The target is the UPF0235 protein G4V39_08120 from Thermodesulfobacteriaceae.

Target sequence: MDPIVSHPQGVILKIHVQPRAKKTEIVGRHGQAVKIRLAAPPVDGRANEALVAYLAKILSRPRTDFSIISGAKGREKKILIRGATIEEVTKAFGV

Starting nanobody, numbered sequentially along the chain: EVQLVESGGGLVQAGGSLRLSCVASGITLEGHPQAWYRQPPGNERDWVATILFDRTAYADSVKGRFTVSRDNAKNTLYLQMNSLEPEDTATYYCWDRRHKIWGQGTLVTVSS

Structure prediction before any mutation:
Amino acid sequence: MDPIVSHPQGVILKIHVQPRAKKTEIVGRHGQAVKIRLAAPPVDGRANEALVAYLAKILSRPRTDFSIISGAKGREKKILIRGATIEEVTKAFGV
Amino acid sequence: EVQLVESGGGLVQAGGSLRLSCVASGITLEGHPQAWYRQPPGNERDWVATILFDRTAYADSVKGRFTVSRDNAKNTLYLQMNSLEPEDTATYYCWDRRHKIWGQGTLVTVSS
Repeated sequence: MDPIVSHPQGVILKIHVQPRAKKTEIVGRHGQAVKIRLAAPPVDGRANEALVAYLAKILSRPRTDFSIISGAKGREKKILIRGATIEEVTKAFGV
Repeated sequence: EVQLVESGGGLVQAGGSLRLSCVASGITLEGHPQAWYRQPPGNERDWVATILFDRTAYADSVKGRFTVSRDNAKNTLYLQMNSLEPEDTATYYCWDRRHKIWGQGTLVTVSS
């Protein structure tokens, strides 16, 4: 299954988070998810805030476009990006 | 050391085709996003195409004419350019997003 999937409201991005990294970066594929190292501790929602901030920055979109629709407390997350297209997300990860 | 080296540029007539290569050394391309950019003479560097796993994305000006691909065994990124137009004249660069490395560029000149 592709880590970047169409949704009626935009795109769902499947992410595997590796917390406690020195810097936040896309580091590859983990199963059916994009693996992201995250410069944040894995507790108290800070990882989720850091992940959304990173994605919002690289997509040049407001944080309010992003919703964690599953995996809020786990490393395997699905994020809805409202109004986005698969092509937009693909481009953003390469630029 | 770490480098990306483009090749395959040259002079071609409008309507022709070229295939660009970007060979990586010191890093592995597989599993990370890469892109092609181009810089027309006297202009800024423009995004052309991105490859991420099995997904690709293209600038509107090249859709249907250009194809980006990667050969992981050869650690090489490719750009197949068909139906070339004079407006495609530029120096073409490969970019590895993860390592933030540019190649040196390869010049493509399309004559009418």

All structures and binding effects described here are computed predictions, not laboratory measurements.

The first mutant, Ala57His/Arg98Phe, scores far below the starting design, which remains the template. The binder's Ala57, in CDR2, lies against a target helix at Glu87, Thr90 and Lys91, while Arg98, in CDR3, rests on the target's Val27. With rings at both positions, no reliable binding pose emerges, and either replacement could be responsible.

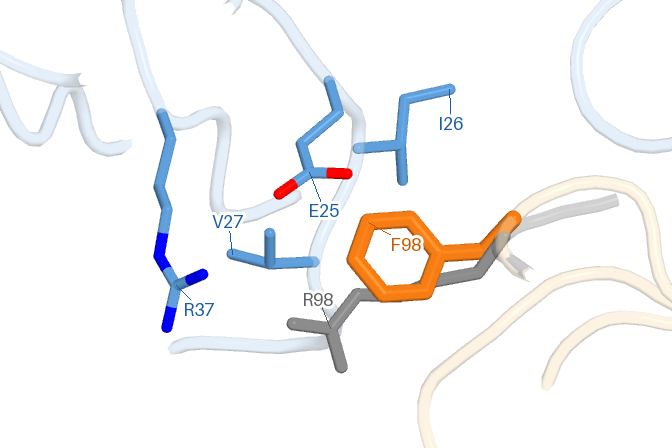
Arg98Phe overlaid on the template's pose near target Val27 and Arg37, with the old side chain gray, the new one orange and target residues blue. These views use one predicted model apiece and draw its polar contacts as dashes; the discussion ignores those that don't recur across predictions.

Gly31Asp/His32Tyr/Arg97Phe is also heavily disfavored by the calculation. The CDR1 residues Gly31 and His32 only graze the target strand running from Val27 to Arg29. Arg97, in CDR3, does more, leaning on the target's Gly94 and hydrogen bonding to the backbone of Val95. Phenylalanine has no side-chain donor for such a bond, but the mutant cannot be placed with confidence and the three effects cannot be separated.

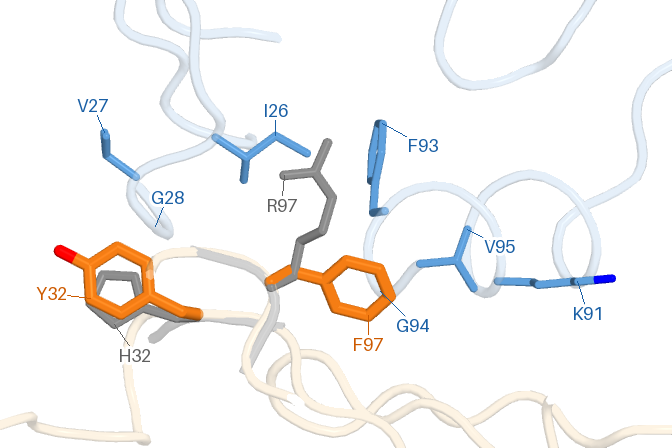
Arg97Phe and His32Tyr overlaid on the template's pose, with target Ile26 to Gly28 and Phe93 to Val95.

Arg55Gln scores about level with the template and is not kept. In CDR2, Arg55 forms a salt bridge with the target's Asp2, hydrogen bonds to the Ile4 backbone and lies against Ile86 and Thr90. Glutamine keeps the packing and offers Asp2 a neutral hydrogen bond, so the positive charge appears dispensable.

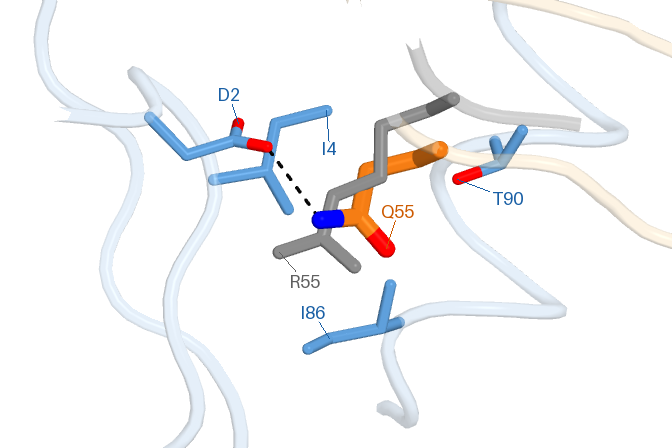
Arg55Gln with target Asp2, Ile4, Ile86 and Thr90.

Arg55Asn is predicted to bind better and becomes the template. Asparagine also gives up the salt bridge and the bond to Ile4, while hydrogen bonding to the target's Asp2 and packing against Ile86 and Thr90. These contacts are so like glutamine's that they do not explain the gain. Perhaps the shorter side chain loses less freedom when it is held in place.

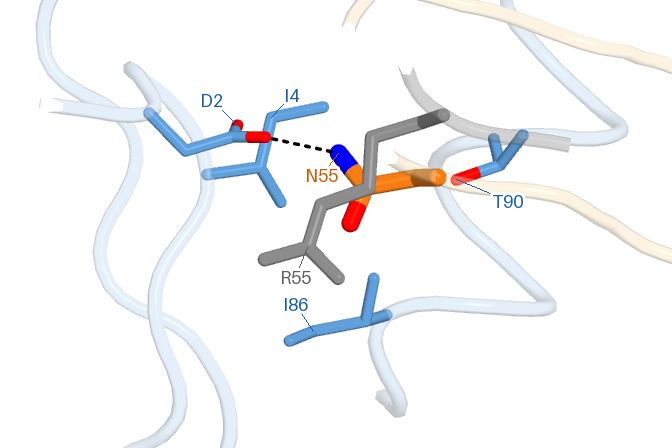
Arg55Asn with target Asp2, Ile4, Ile86 and Thr90.

Ala57Met is expected to be a much weaker binder. Alanine's methyl group sits against Glu87, Thr90 and Lys91 on the target helix, and with methionine there the complex has no dependable pose. The likely reason is that the helix passes too close to leave room for a long side chain.

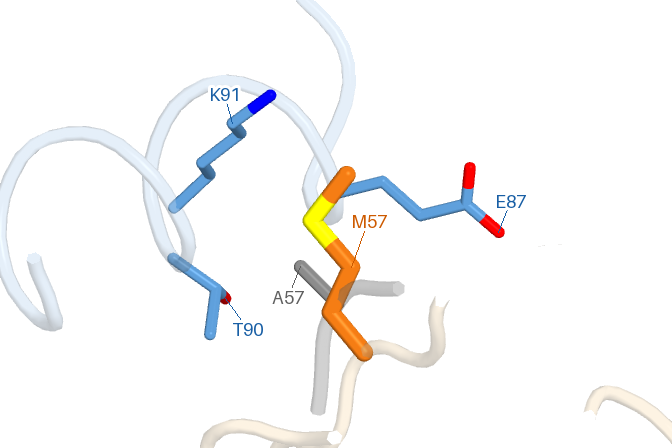
Ala57Met beside target Glu87, Thr90 and Lys91.

With Arg97Glu, the design falls far below the template. A trustworthy pose is again missing. Arginine donates a hydrogen bond to the backbone of Val95, the last residue of the target chain, whereas glutamate is an acceptor and would bring negative charge toward the oxygen atoms there.

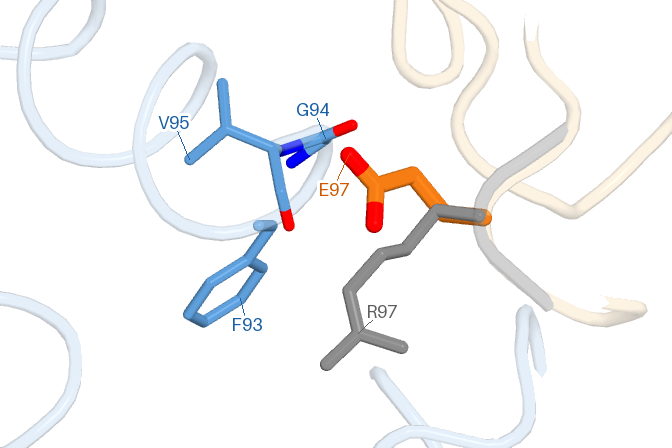
Arg97Glu overlaid on the template's pose beside target Phe93, Gly94 and Val95.

Arg97Gly is predicted to bind worse, though the drop is smaller than with glutamate. Position 97 no longer holds on to the target, and the surroundings shift. The binder's Pro33 and Trp95 lose their contacts with target Gly94, and Thr50 leaves Lys91. New contacts, from His32 to target Val27, Pro33 to Ile26 and Tyr37 to the Gly94 backbone, apparently do not compensate. The arginine stays.

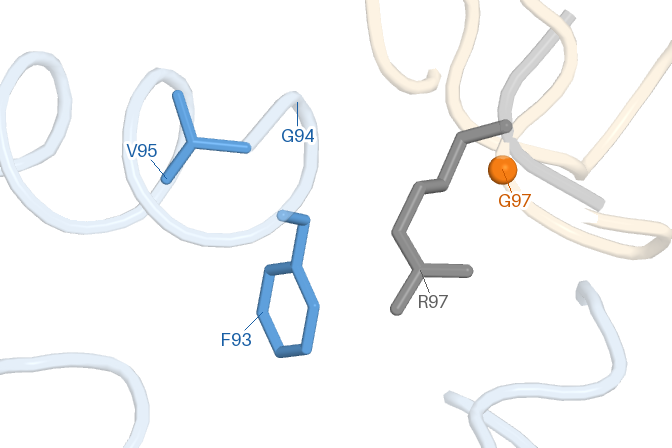
Arg97Gly beside target Phe93, Gly94 and Val95.

The calculation favors His32Arg/Asp54Glu/Arg98Ser, which takes over as the template. Where His32 only brushed the target, Arg32 packs on Val27 and hydrogen bonds to its backbone. Glu54, in CDR2, is still near the like-charged target Asp2 but forms a salt bridge with Arg29. Ser98 trades arginine's packing and backbone bond at target Val27 for a bond to the Ile26 backbone, and removes a positive charge from beside the target's Arg37. Any of these changes could contribute.

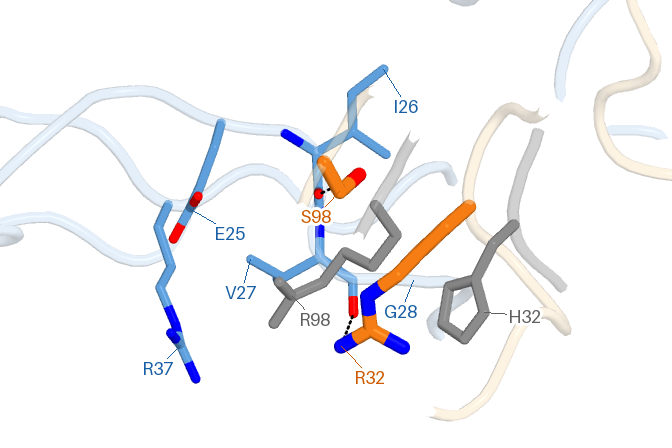
Arg98Ser and His32Arg with target Glu25 to Gly28 and Arg37.

Gly31Ile/Thr50Ser/Phe53Leu scores far below this new template and yields no convincing pose. In CDR2, Phe53 had been packed against the target's Pro3, Arg29 and Val34, and Thr50 against Thr90 and Lys91. Both replacements shrink a packing side chain, while Ile31 adds branched bulk next to the target strand. The mutant does not reveal which matters most.

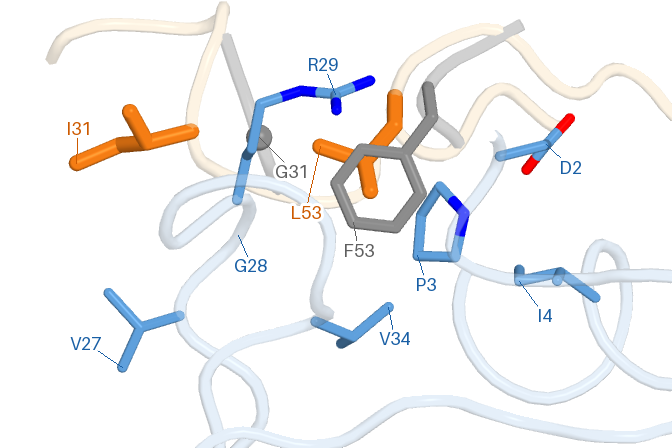
Phe53Leu and Gly31Ile with target Asp2 to Ile4, Val27 to Arg29, and Val34.

Arg32Leu is expected to be a stronger binder and is carried forward. Leucine cannot make arginine's hydrogen bond to the backbone of target Val27, but it continues to pack on that residue. This suggests that nonpolar contact is what counts here, and leucine supplies it without bringing a charged group into the interface.

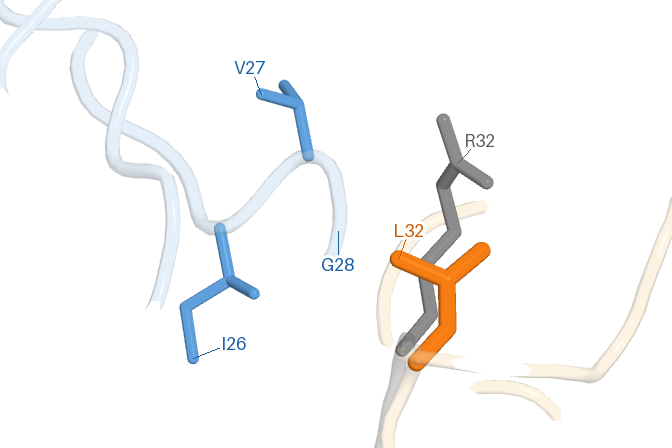
Arg32Leu against target Ile26, Val27 and Gly28.

Thr50Ala/Glu54Asp/Thr56Val leaves predicted binding about unchanged, so the template stands. Ala50 still touches the target's Thr90 but no longer Lys91. Asp54 keeps the hydrogen bond that the Glu54 backbone makes to target Asp2 in this template, and Val56, like threonine, hardly meets the helix. Elsewhere, Phe53 gains contact with target Ile4, while Pro33 leaves Gly94 and the Tyr58 backbone loses its bond to Glu87. The full threonine at position 50 seems not to be essential.

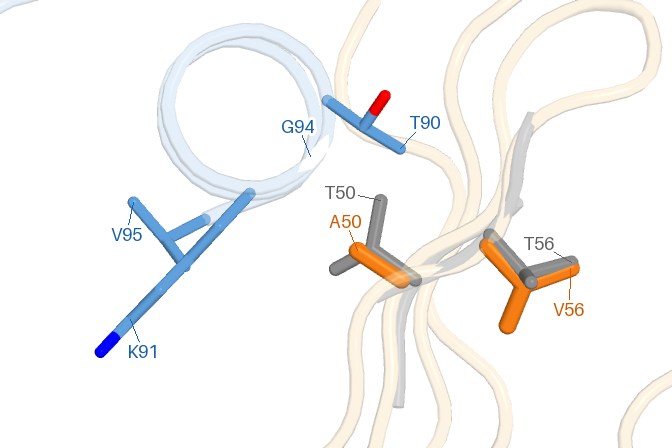
Thr50Ala and Thr56Val with target Thr90, Lys91, Gly94 and Val95.

Phe53Val is predicted to bind far worse. The phenyl ring spans the target's Pro3, Arg29 and Val34, linking the start of the chain with the strands, and with valine no credible pose is found. Valine is hydrophobic too, so the probable problem is size and shape: it is too short to cover that surface.

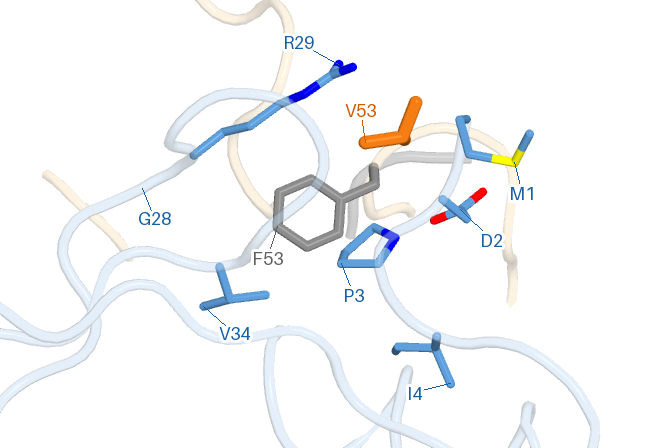
Phe53Val with target Met1 to Ile4, Gly28, Arg29 and Val34.

On its own, Glu54Asp scores about the same as the template, and glutamate is retained. Either residue hydrogen bonds to the target's Asp2 through its own backbone, which may be why side-chain length matters little. Aspartate puts its negative charge close to Asp2, at no evident cost.

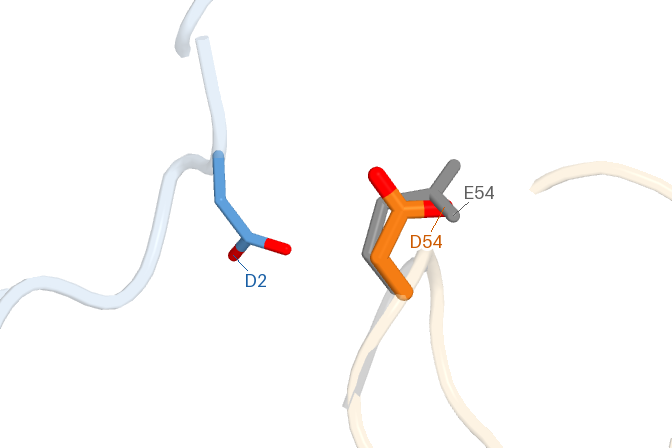
Glu54Asp next to target Asp2.

The calculation strongly disfavors Leu32Asn. Asparagine is close to leucine in size but polar, and it only skims the target's Val27 and Gly28. The binder also loses the packing of Pro33 on target Gly94 and the Tyr58 backbone bond to Glu87. Those same losses were tolerated in the Thr50Ala/Glu54Asp/Thr56Val mutant, which points to the missing packing on Val27 as the main cause.

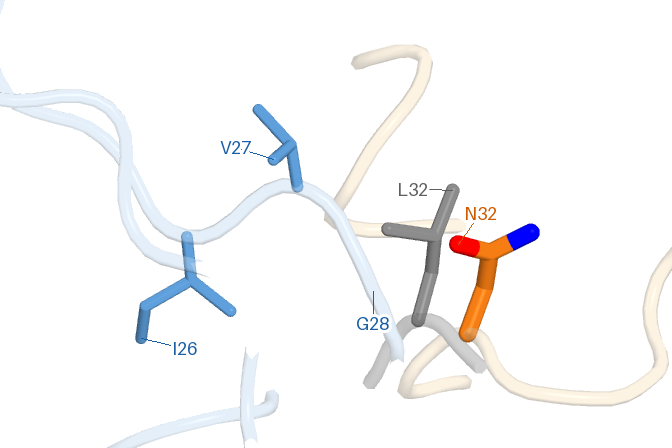
Leu32Asn against target Ile26, Val27 and Gly28.

Glu54Gly/Asn55Arg/Arg97Gln is expected to bind much more weakly. Gly54 makes no lasting contact, while Arg55 recovers its salt bridge to the target's Asp2 and its bond to the Ile4 backbone. Gln97 still rests on target Gly94 but loses the bond to Val95. Phe53 picks up target Gly28, and Pro33 slips off Gly94. No single replacement can be blamed, but regaining a salt bridge does not rescue the combination.

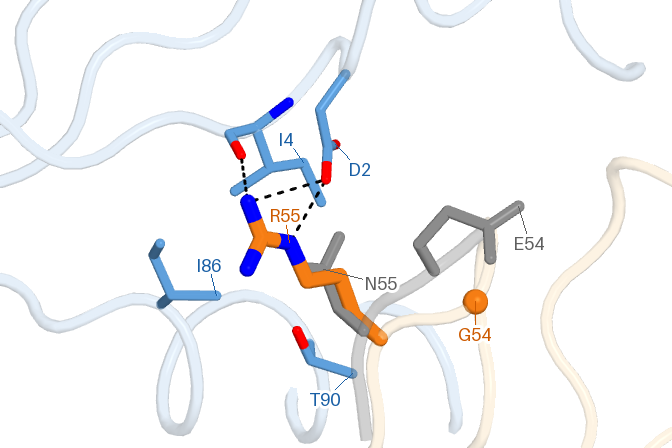
Asn55Arg and Glu54Gly with target Asp2, Ile4, Ile86 and Thr90.

Leu32Gln/Pro33Tyr/Thr50Glu lands far below the template, with no pose that can be trusted. It makes the residue on target Val27 polar, puts a large ring where the compact CDR1 proline meets Phe93 and Gly94, and adds a charge against Thr90 and Lys91. Each is a plausible liability, though glutamate might in principle pair with that lysine.

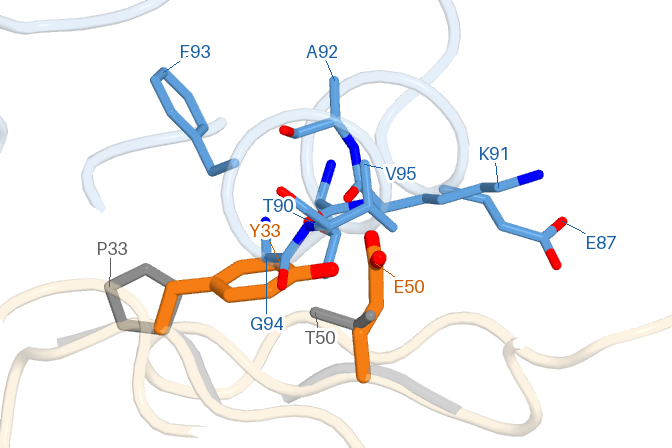
Thr50Glu and Pro33Tyr overlaid on the template's pose, with target Glu87 and Thr90 to Val95.

Ala57Gln is predicted to be a far weaker binder. Glutamine touches the target's Glu87 and Lys91 but loses Thr90. Target Glu87 also loses its hydrogen bond from the Tyr58 backbone and its salt bridge with the framework residue Lys63, and Pro33 comes off Gly94. Leu52 gains contact with target Ile4, and Arg97 with Phe93. As with methionine, the longer side chain probably keeps the binder from seating against the helix.

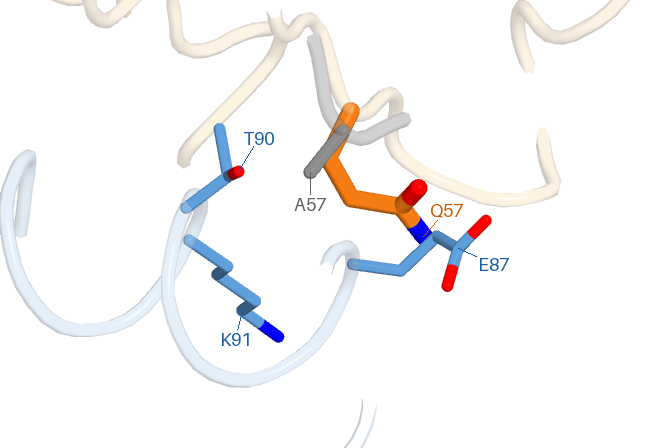
Ala57Gln beside target Glu87, Thr90 and Lys91.

Gly31Asn/Arg97Lys scores above the template and replaces it. Asn31 packs on the target's Gly28 and Arg29, which glycine only grazed. Lys97 preserves the positive charge, the contact with target Gly94 and the hydrogen bond to the Val95 backbone, and it now packs on Val95 as well. Both positions add contact, so the gain cannot be assigned to either alone.

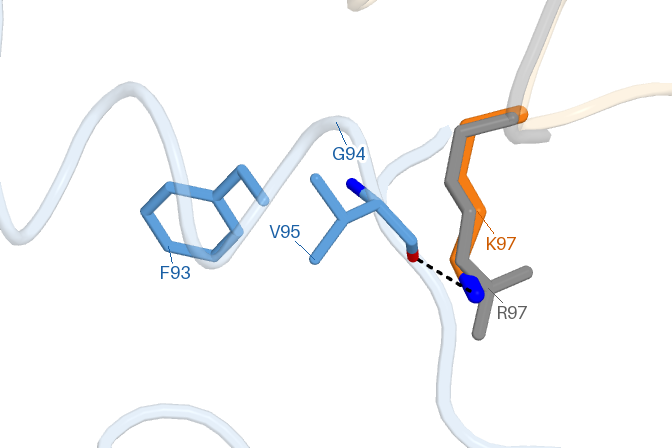
Arg97Lys beside target Phe93, Gly94 and Val95.

Thr56Leu makes essentially no difference to predicted binding and is not adopted. Both side chains lie at the margin of the interface, scarcely reaching the target's Glu87 and Thr90, so the extra hydrophobic surface presumably has little to pack against.

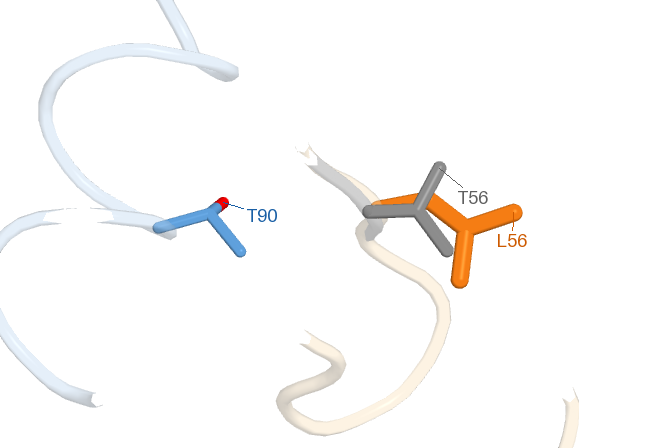
Thr56Leu near target Thr90.

The best design overall carries Gly31Asn/His32Leu/Asp54Glu/Arg55Asn/Arg97Lys/Arg98Ser. It scores far above the starting nanobody, and its interface is predicted with confidence.

Final sequence: EVQLVESGGGLVQAGGSLRLSCVASGITLENLPQAWYRQPPGNERDWVATILFENTAYADSVKGRFTVSRDNAKNTLYLQMNSLEPEDTATYYCWDKSHKIWGQGTLVTVSS

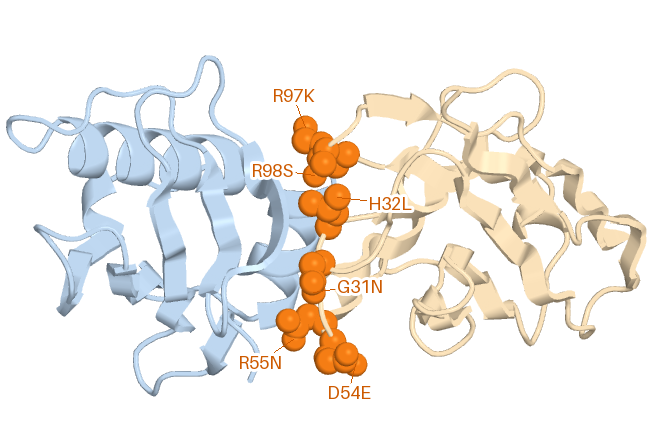
The whole final complex, with the target pale blue, the binder pale orange and side chains that differ from the start shown as orange spheres.

Against this target, the predictions favor a binder that covers the strand from Ile26 to Arg29 together with the helix from Ile86 to Gly94. On the strand side, they favor a nonpolar leucine at binder position 32, packed on target Ile26 and Val27, and the broad ring of Phe53 across Pro3, Arg29 and Val34. Asn31 and Ser98 suit this side too, although each arrived with other replacements.

Along the helix, the preference is for a small alanine at binder position 57, which lets the Tyr58 backbone and Lys63 meet target Glu87. Position 55 does best with a short, neutral asparagine bonded to target Asp2. At the end of the target chain, position 97 appears to need a long, positive side chain, lysine or arginine, that can hydrogen bond to the Val95 backbone. The binder's Pro33, Trp47, Thr50, Leu52 and Trp95 complete this surface, but none was tested alone.

The calculations argue against long side chains at binder position 57, a small residue in place of Phe53, a short polar one at 32, and glutamate or glycine at 97. Position 56 tolerates the replacements tried, and 54 accepts either acidic residue. Throughout, a close fit is a better guide to predicted binding than the mere presence of a salt bridge or an extra hydrogen bond.